# Sequential redesign of a 64-residue minibinder against a UspA domain-containing protein

The target was a UspA domain-containing protein from *Lotharella globosa*.

Target sequence: MGDREHIVVALDGDAKMSEHVIAWCAKMKILKENHKITFLHVAEYHTVSYVTAADLGAFASSSVTSPRINAAMKKLAVDKGSEFLQDCSRKASSHGIKPDELKLLIANQGTSVKSCIKNYLEKHNASAVVCGSRGLSAISRAFIGSVSDYLAHYASCATIIIKPPREWLGKSVPVVERRR

Starting design of the binder: MKKKRKFLKPVIVIYPEEDDKYGRVLYIKHEEDGKIRYSAKKVTEDEFKALLLNFGFKKFLEEK

Computed backbone of the complex, before any changes:
Amino acid sequence: MGDREHIVVALDGDAKMSEHVIAWCAKMKILKENHKITFLHVAEYHTVSYVTAADLGAFASSSVTSPRINAAMKKLAVDKGSEFLQDCSRKASSHGIKPDELKLLIANQGTSVKSCIKNYLEKHNASAVVCGSRGLSAISRAFIGSVSDYLAHYASCATIIIKPPREWLGKSVPVVERRR
Amino acid sequence: MKKKRKFLKPVIVIYPEEDDKYGRVLYIKHEEDGKIRYSAKKVTEDEFKALLLNFGFKKFLEEK
């Protein structure tokens, strides 16, 4: 609690990127037994304010309403996010990492993922956040993604950003572009 | 300028490949004259591990 450093690993829902982040945490031994470790993910869903017969298609004759559709979309996002976090926990276990908590946050188009993460970090007095950045092309590898950039500027804790490996930029991008 | 820097929590960017352009870079976030600024420093794997193992942010927050 107050004596342990609270390290939050913010995972973005992409299986490859999340596995990369976890592997680096293990390689660098940045998640210790004396840390409280939370794997955090933000499940997103989109709400609608009106549903027409055309929007429903095959469901045109049912009693489907905007609140019911929005609740179903939320449930799907929650289920997907929960499965994602459980998968991350299994992958972390293979690297000798045992998170103390799997935390799922929920956002719709009225709230941003980055705000959800920032607010969580502040509310729980996190010591550090570890996140991946999907990165852009090799030319813009210095660019920090929207969520990670926001956390770097506004989070009240240390921010560790793990960039994707160069090889993920496509195998058709030869070493020649490094040289200019 | 005056040595009135207020160091903030660090930002550490990890580039998986160690090449001459994109190795491990520590961005030290600080406040100077009311503005948020980032100072960039490449760090060795050992320096990075020392920072993270003990959260020795203080030795990376000092200018020099």

All structures and binding outcomes in this section were computed by a structure prediction model; none was measured in an assay.

## p.Ile14Lys

The first round placed lysine at position 14, in the first strand of the binder. This replacement was predicted to make binding weaker, and Ile14 was kept. Neither the starting design nor the variant could be placed on the target with confidence, so no contact could be held responsible. The exchange did put a positive charge where a greasy side chain had been, which may have suited this strand poorly.

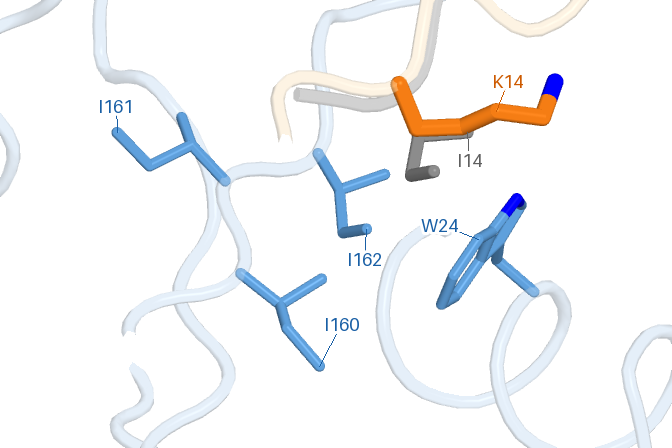
Close-up of p.Ile14Lys, with the old side chain in gray, the new one in orange and target residues Trp24, Ile160, Ile161 and Ile162 in blue. Each close-up shows one of several predicted models, with close polar atoms joined by dashes; the text counts only contacts that most of the models share.

## p.Met1Pro, p.Phe55Leu and p.Lys58Ser

This round combined three replacements: proline at the N-terminus, leucine for Phe55 in the helix, and serine for Lys58 in the loop after it. Their joint effect on predicted binding was neutral, and the running best stayed as it was. The interface was still not modelled confidently before or after, so the contacts did not show whether the three changes were each harmless or offset one another.

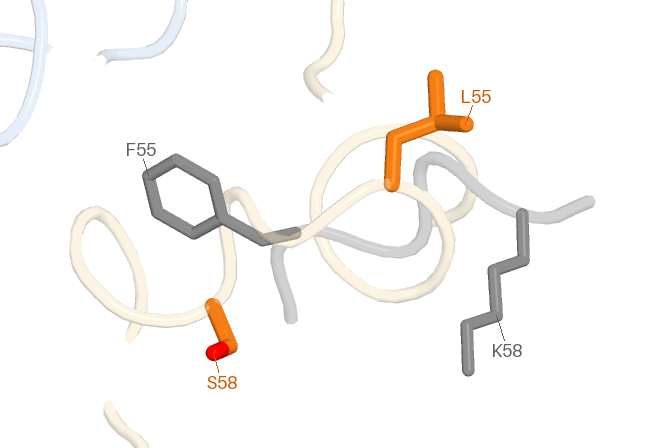
Close-up of p.Phe55Leu and p.Lys58Ser, with the old binder laid onto the new pose and no target residue close enough to be drawn.

## p.Phe55Tyr

Position 55 was next changed alone, to tyrosine. In silico, p.Phe55Tyr should not alter affinity for the target, and phenylalanine was retained. Tyrosine keeps the aromatic ring and adds a hydroxyl group, a modest change that would be consistent with the result. Without a confident pose for either version, the surroundings of the ring remained unknown.

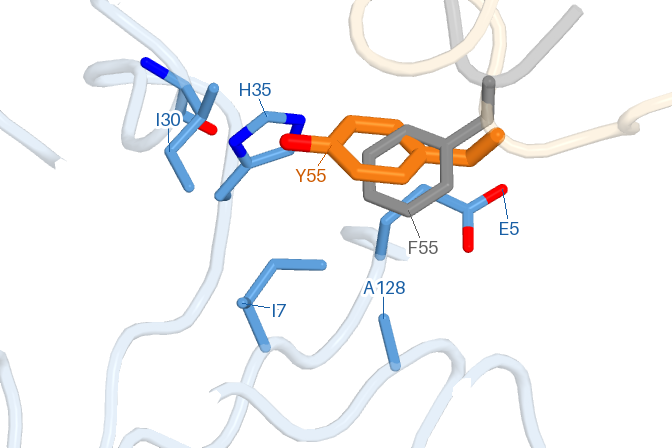
Close-up of p.Phe55Tyr with target residues Glu5, Ile7, Ile30, His35 and Ala128.

## p.Lys9Leu, p.Pro16Phe and p.Lys29His

Two of these replacements lay in the first strand, at positions 9 and 16, and the third in the second strand, at position 29. With all three in place, the binder was predicted to bind the target less tightly, and none was carried forward. The set removed two lysines and exchanged a compact proline for a large aromatic residue. No dependable contacts were available on either side of the comparison, so the loss could not be assigned to any one of them.

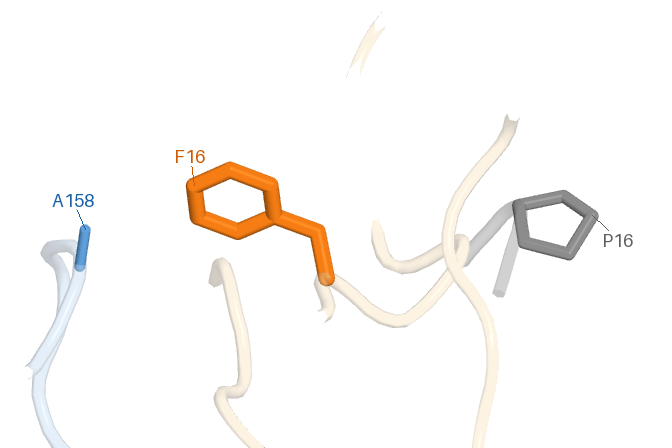
Close-up of p.Pro16Phe, with the old binder laid onto the new pose and target residue Ala158 drawn.

## p.Pro10Glu

Here Pro10, in the first strand, gave way to glutamate. Relative to the running best, the replacement seemed, by prediction, to disfavor complex formation with the target, and Pro10 was restored. The introduced negative charge may have been unwelcome at this position, although the uncertain poses offered no contact to support that reading.

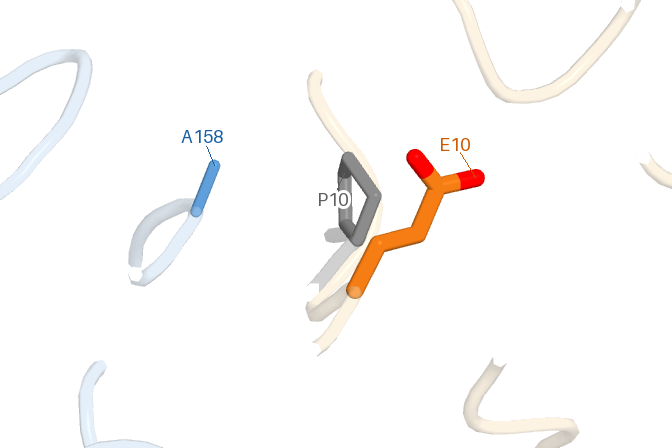
Close-up of p.Pro10Glu with target residue Ala158.

## p.Ile12Gln

Two residues further along the same strand, Ile12 was replaced by glutamine. This was expected to weaken binding, and isoleucine was kept. Glutamine is similar in length but polar, so the likeliest cause was the loss of a hydrophobic side chain. Again, neither pose was reliable enough to test the idea.

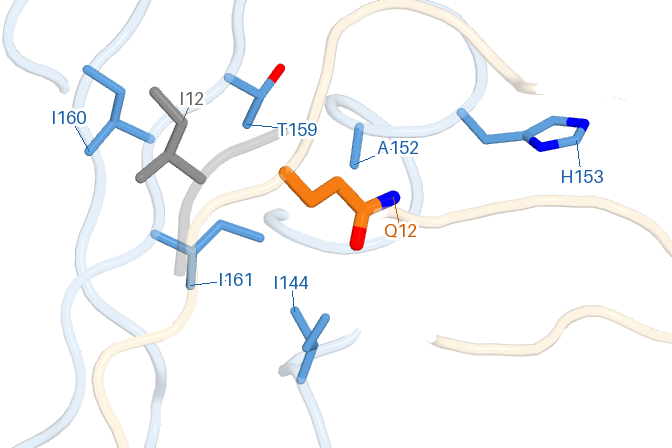
Close-up of p.Ile12Gln with target residues Ile144, Ala152, His153, Thr159, Ile160 and Ile161.

## p.Pro10Ala

Position 10 was revisited, this time with alanine. The replacement was predicted to make binding stronger, and p.Pro10Ala entered the running best. The binder now had a confident placement in which the backbone of Ala10 hydrogen-bonded with the backbone of the target's Thr159. Proline's ring is closed onto its own backbone and limits such bonding, so alanine probably made this strand pairing easier. Glutamate would also have removed that limit, yet it had scored as a loss; a small, uncharged side chain therefore appeared to matter too.

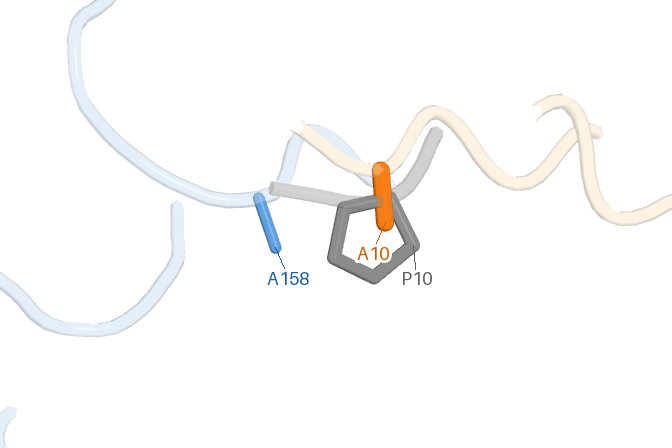
Close-up of p.Pro10Ala with target residue Ala158.

## p.Glu18Asn, p.Leu52Ser and p.Phe57Glu

This round joined a loop replacement at position 18 to one in the helix at 52 and one in the following loop at 57. The combined effect on predicted binding was neutral, and the running best was unchanged.

The contacts shifted considerably. Glu18 had made only slight contact with the target's Arg166, whereas Asn18 lay against it and hydrogen-bonded to it through its own backbone. Leu52 had rested on the target's Ile30 and Ile160; Ser52 made only marginal contact with Lys32 and His35. Phe57 had covered the target's Ala158, and Glu57 held nothing steadily. Elsewhere, Val13 gained Ile161, Phe55 exchanged Glu5 for Ile160, and Pro16 lost His20 and Lys163. Gains near Arg166 may have balanced the hydrophobic losses, but the separate contributions were not resolved.

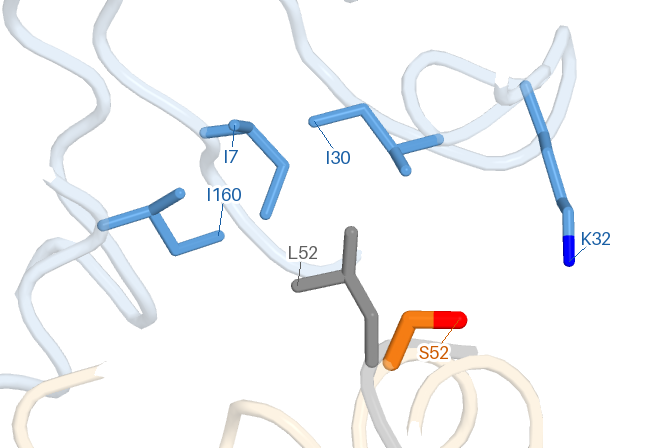
Close-up of p.Leu52Ser with target residues Ile7, Ile30, Lys32 and Ile160.

## p.Ile14Arg, p.Glu18Arg and p.Lys49Glu

Arginine was placed at positions 14 and 18, and glutamate at 49 in the helix. In silico, this trio should lower affinity for the target by a large margin, and it was discarded. Ile14 had packed against the target's Trp24 and Ile162 and paired through its backbone with Ile161 and Lys163. Lys49 had rested on Met28, while Glu18 had touched Arg166 only lightly. In the variant, the confident pose was gone. A charged side chain replacing Ile14 beside Trp24 and Ile162 was a plausible contributor, in keeping with the earlier loss with lysine, but the three changes were not separated.

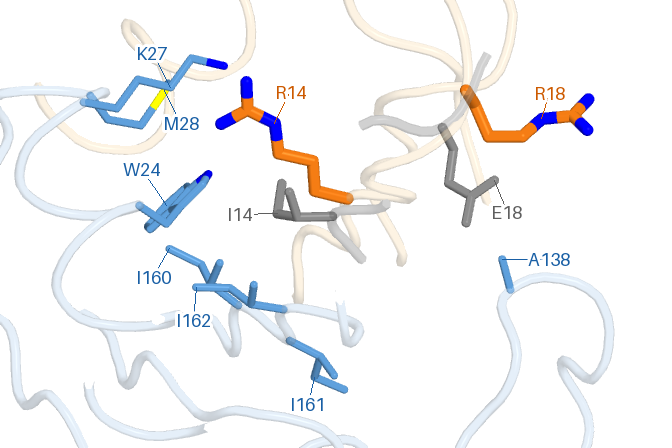
Close-up of p.Ile14Arg and p.Glu18Arg, with the variant laid onto the earlier design's pose and target residues Trp24, Lys27, Met28, Ala138, Ile160, Ile161 and Ile162 drawn.

## p.Ile12Thr

Threonine was then tried at position 12. Following this single replacement, the binder was predicted to bind the target far less tightly, and Ile12 stayed. Isoleucine had packed against the target's Ile160, with its backbone bonded to those of Thr159 and Ile161; the variant had no confident placement. Threonine, like glutamine before it, is more polar than isoleucine, which suggests that this position depends on a hydrophobic side chain.

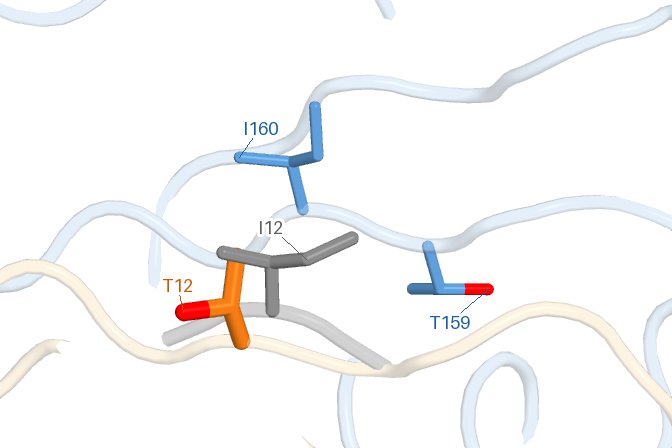
Close-up of p.Ile12Thr with target residues Thr159 and Ile160.

## p.Tyr15Val and p.Pro16Ile

Two neighbors at the end of the first strand were replaced together. Relative to the running best, the pair seemed, by prediction, to disfavor complex formation strongly, and both original residues were kept. Tyr15 had lain against the target's Lys163, and Pro16 against His20 and Lys163. These contacts disappeared along with the confident pose. Valine lacks the broad aromatic face that tyrosine offered to the lysine, a possible reason for the loss, though the change at 16 could equally have been to blame.

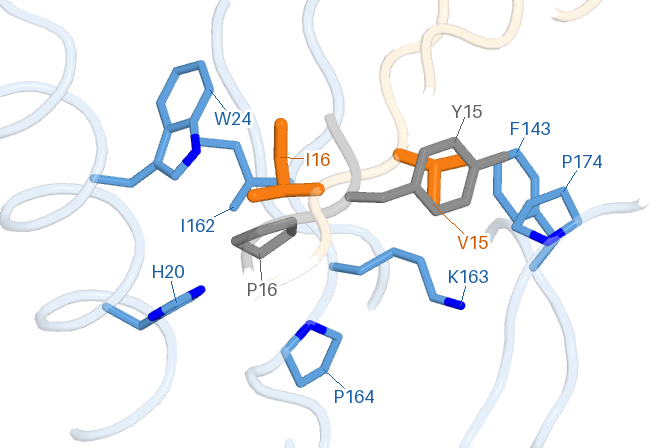
Close-up of p.Tyr15Val and p.Pro16Ile with target residues His20, Trp24, Phe143, Ile162, Lys163, Pro164 and Pro174.

## p.Pro16Tyr

Position 16 was next changed by itself, to tyrosine. The replacement was expected to weaken binding greatly, and proline was retained. Pro16 had packed against the target's His20 and Lys163, and no confident pose survived its removal. Tyrosine is much bulkier than proline, so crowding was a likely explanation. The phenylalanine and isoleucine tried here earlier, each in company with other changes, were bulkier as well.

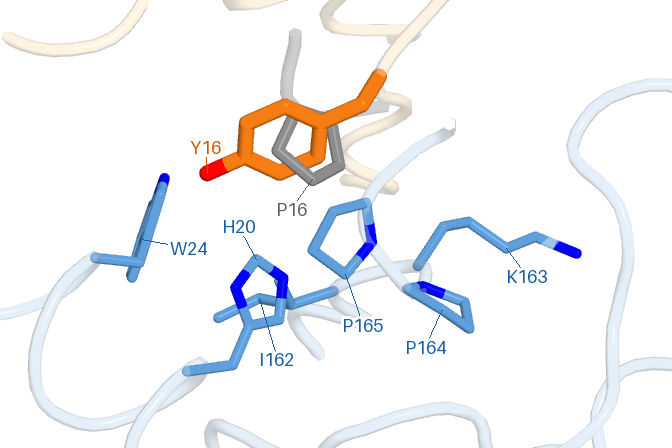
Close-up of p.Pro16Tyr, with the variant laid onto the earlier design's pose and target residues His20, Trp24, Ile162, Lys163, Pro164 and Pro165 drawn.

## p.Asp20Gly and p.Leu53Asp

One replacement fell at the start of the second strand and the other in the helix. Together they were predicted to make binding stronger, and both were carried forward. Position 20 had no steady target contact before or after. Leu53 had only grazed the target's Asn34 and His35, whereas Asp53 formed a salt bridge with Lys32. That pairing of opposite charges may have helped. Other contacts moved too: Val11 gained Thr159, Val13 gained Ile161, Pro16 exchanged His20 and Lys163 for Arg166, and Phe48 lost Trp24.

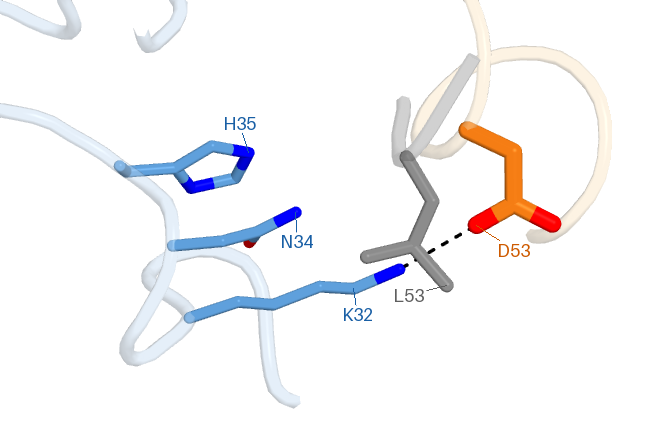
Close-up of p.Leu53Asp with target residues Lys32, Asn34 and His35.

## p.Asn54Thr

The neighboring helix residue, Asn54, was replaced by threonine. The effect on predicted binding was negative, and asparagine was kept. Neither side chain touched the target steadily, and the variant even gained packing of Phe60 on Ala158 and of Leu61 on Cys157. The contacts therefore did not explain the loss.

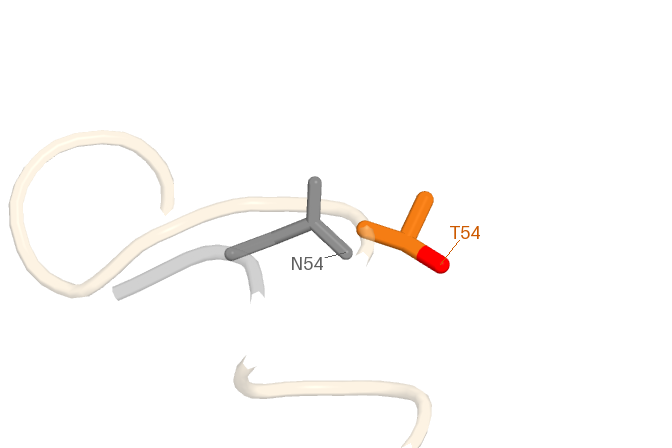
Close-up of p.Asn54Thr, with the old binder laid onto the new pose and no target residue close enough to be drawn.

## p.Asp33Asn, p.Phe48Leu and p.Leu52Val

This round changed a loop residue, Asp33, and trimmed two hydrophobic residues of the helix. In silico, the three replacements together should raise affinity for the target by a large margin, and all were carried forward. Residue 33 lacked steady contact in either form. Phe48 had packed on the target's Met28 and Ile30, while Leu48 only brushed Ile30; Val52 kept the packing of Leu52 on Ile30. Nearby, Glu45 gained packing on the target's Lys29 and a hydrogen bond to its backbone, and Asp46 gained a salt bridge with the same lysine. Lys9 and Tyr38 lost their packing on Ala152 and His153. The smaller side chains may have let the acidic residues approach Lys29, but the credit belongs to the set.

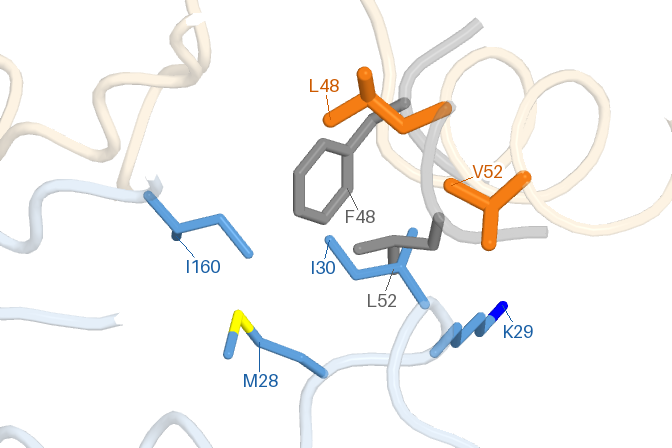
Close-up of p.Phe48Leu and p.Leu52Val with target residues Met28, Lys29, Ile30 and Ile160.

## The overall best design

The last running best was also the overall best, and was predicted to bind far better than the starting design. It carried p.Pro10Ala, p.Asp20Gly, p.Asp33Asn, p.Phe48Leu, p.Leu52Val and p.Leu53Asp.

Final design: MKKKRKFLKAVIVIYPEEDGKYGRVLYIKHEENGKIRYSAKKVTEDELKALVDNFGFKKFLEEK

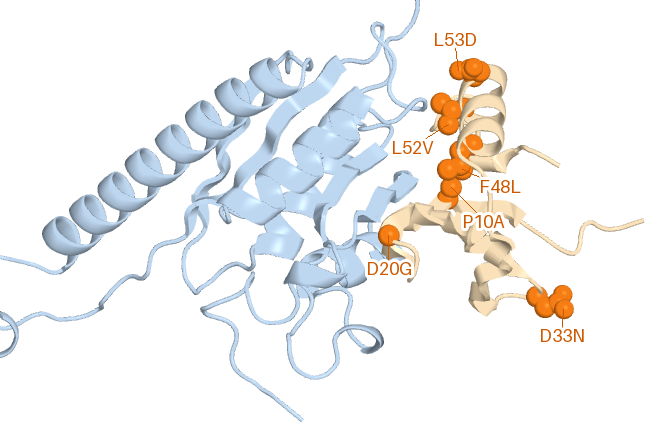
The whole final complex, with the target in pale blue, the binder in pale orange and the side chains that differ from the start as orange spheres.

## What this target wants from a binder

The predictions favored a binder whose first strand pairs with the target's strand around Thr159 to Lys163. In the final model, Ala10, Ile12 and Ile14 formed the backbone hydrogen bonds. Position 10 favored small, uncharged alanine over proline or glutamate. Position 12 called for a hydrophobic residue, since both polar substitutes lost. Position 14 also appeared to need one, facing Trp24 and Met28: lysine lost alone, and arginine lost in a combination. Proline was best kept at 16, where every bulkier substitute lost, although only tyrosine was tested alone. Lys9, with hydrogen bonds to Thr159 and several backbone groups, and Tyr15, packed on Lys163, looked valuable but were never isolated.

From the helix, the predictions favored acidic side chains towards the target's lysines: Glu45 and Asp46 at Lys29, and Asp53 at Lys32. A modest hydrophobic residue at 52 suited Ile30. In the loop beyond, Phe57 filled a largely hydrophobic patch that included Ile7, Ile30, Leu31, Ala128 and Ala158, while Lys58 hydrogen-bonded to Asn125. Changes at these two positions were neutral within combinations, so their importance remains open.

The clearest things to avoid were polar residues at 12, charge at 10 or 14, and bulk at 16. Position 54 adds a caution: a residue without target contact may still matter.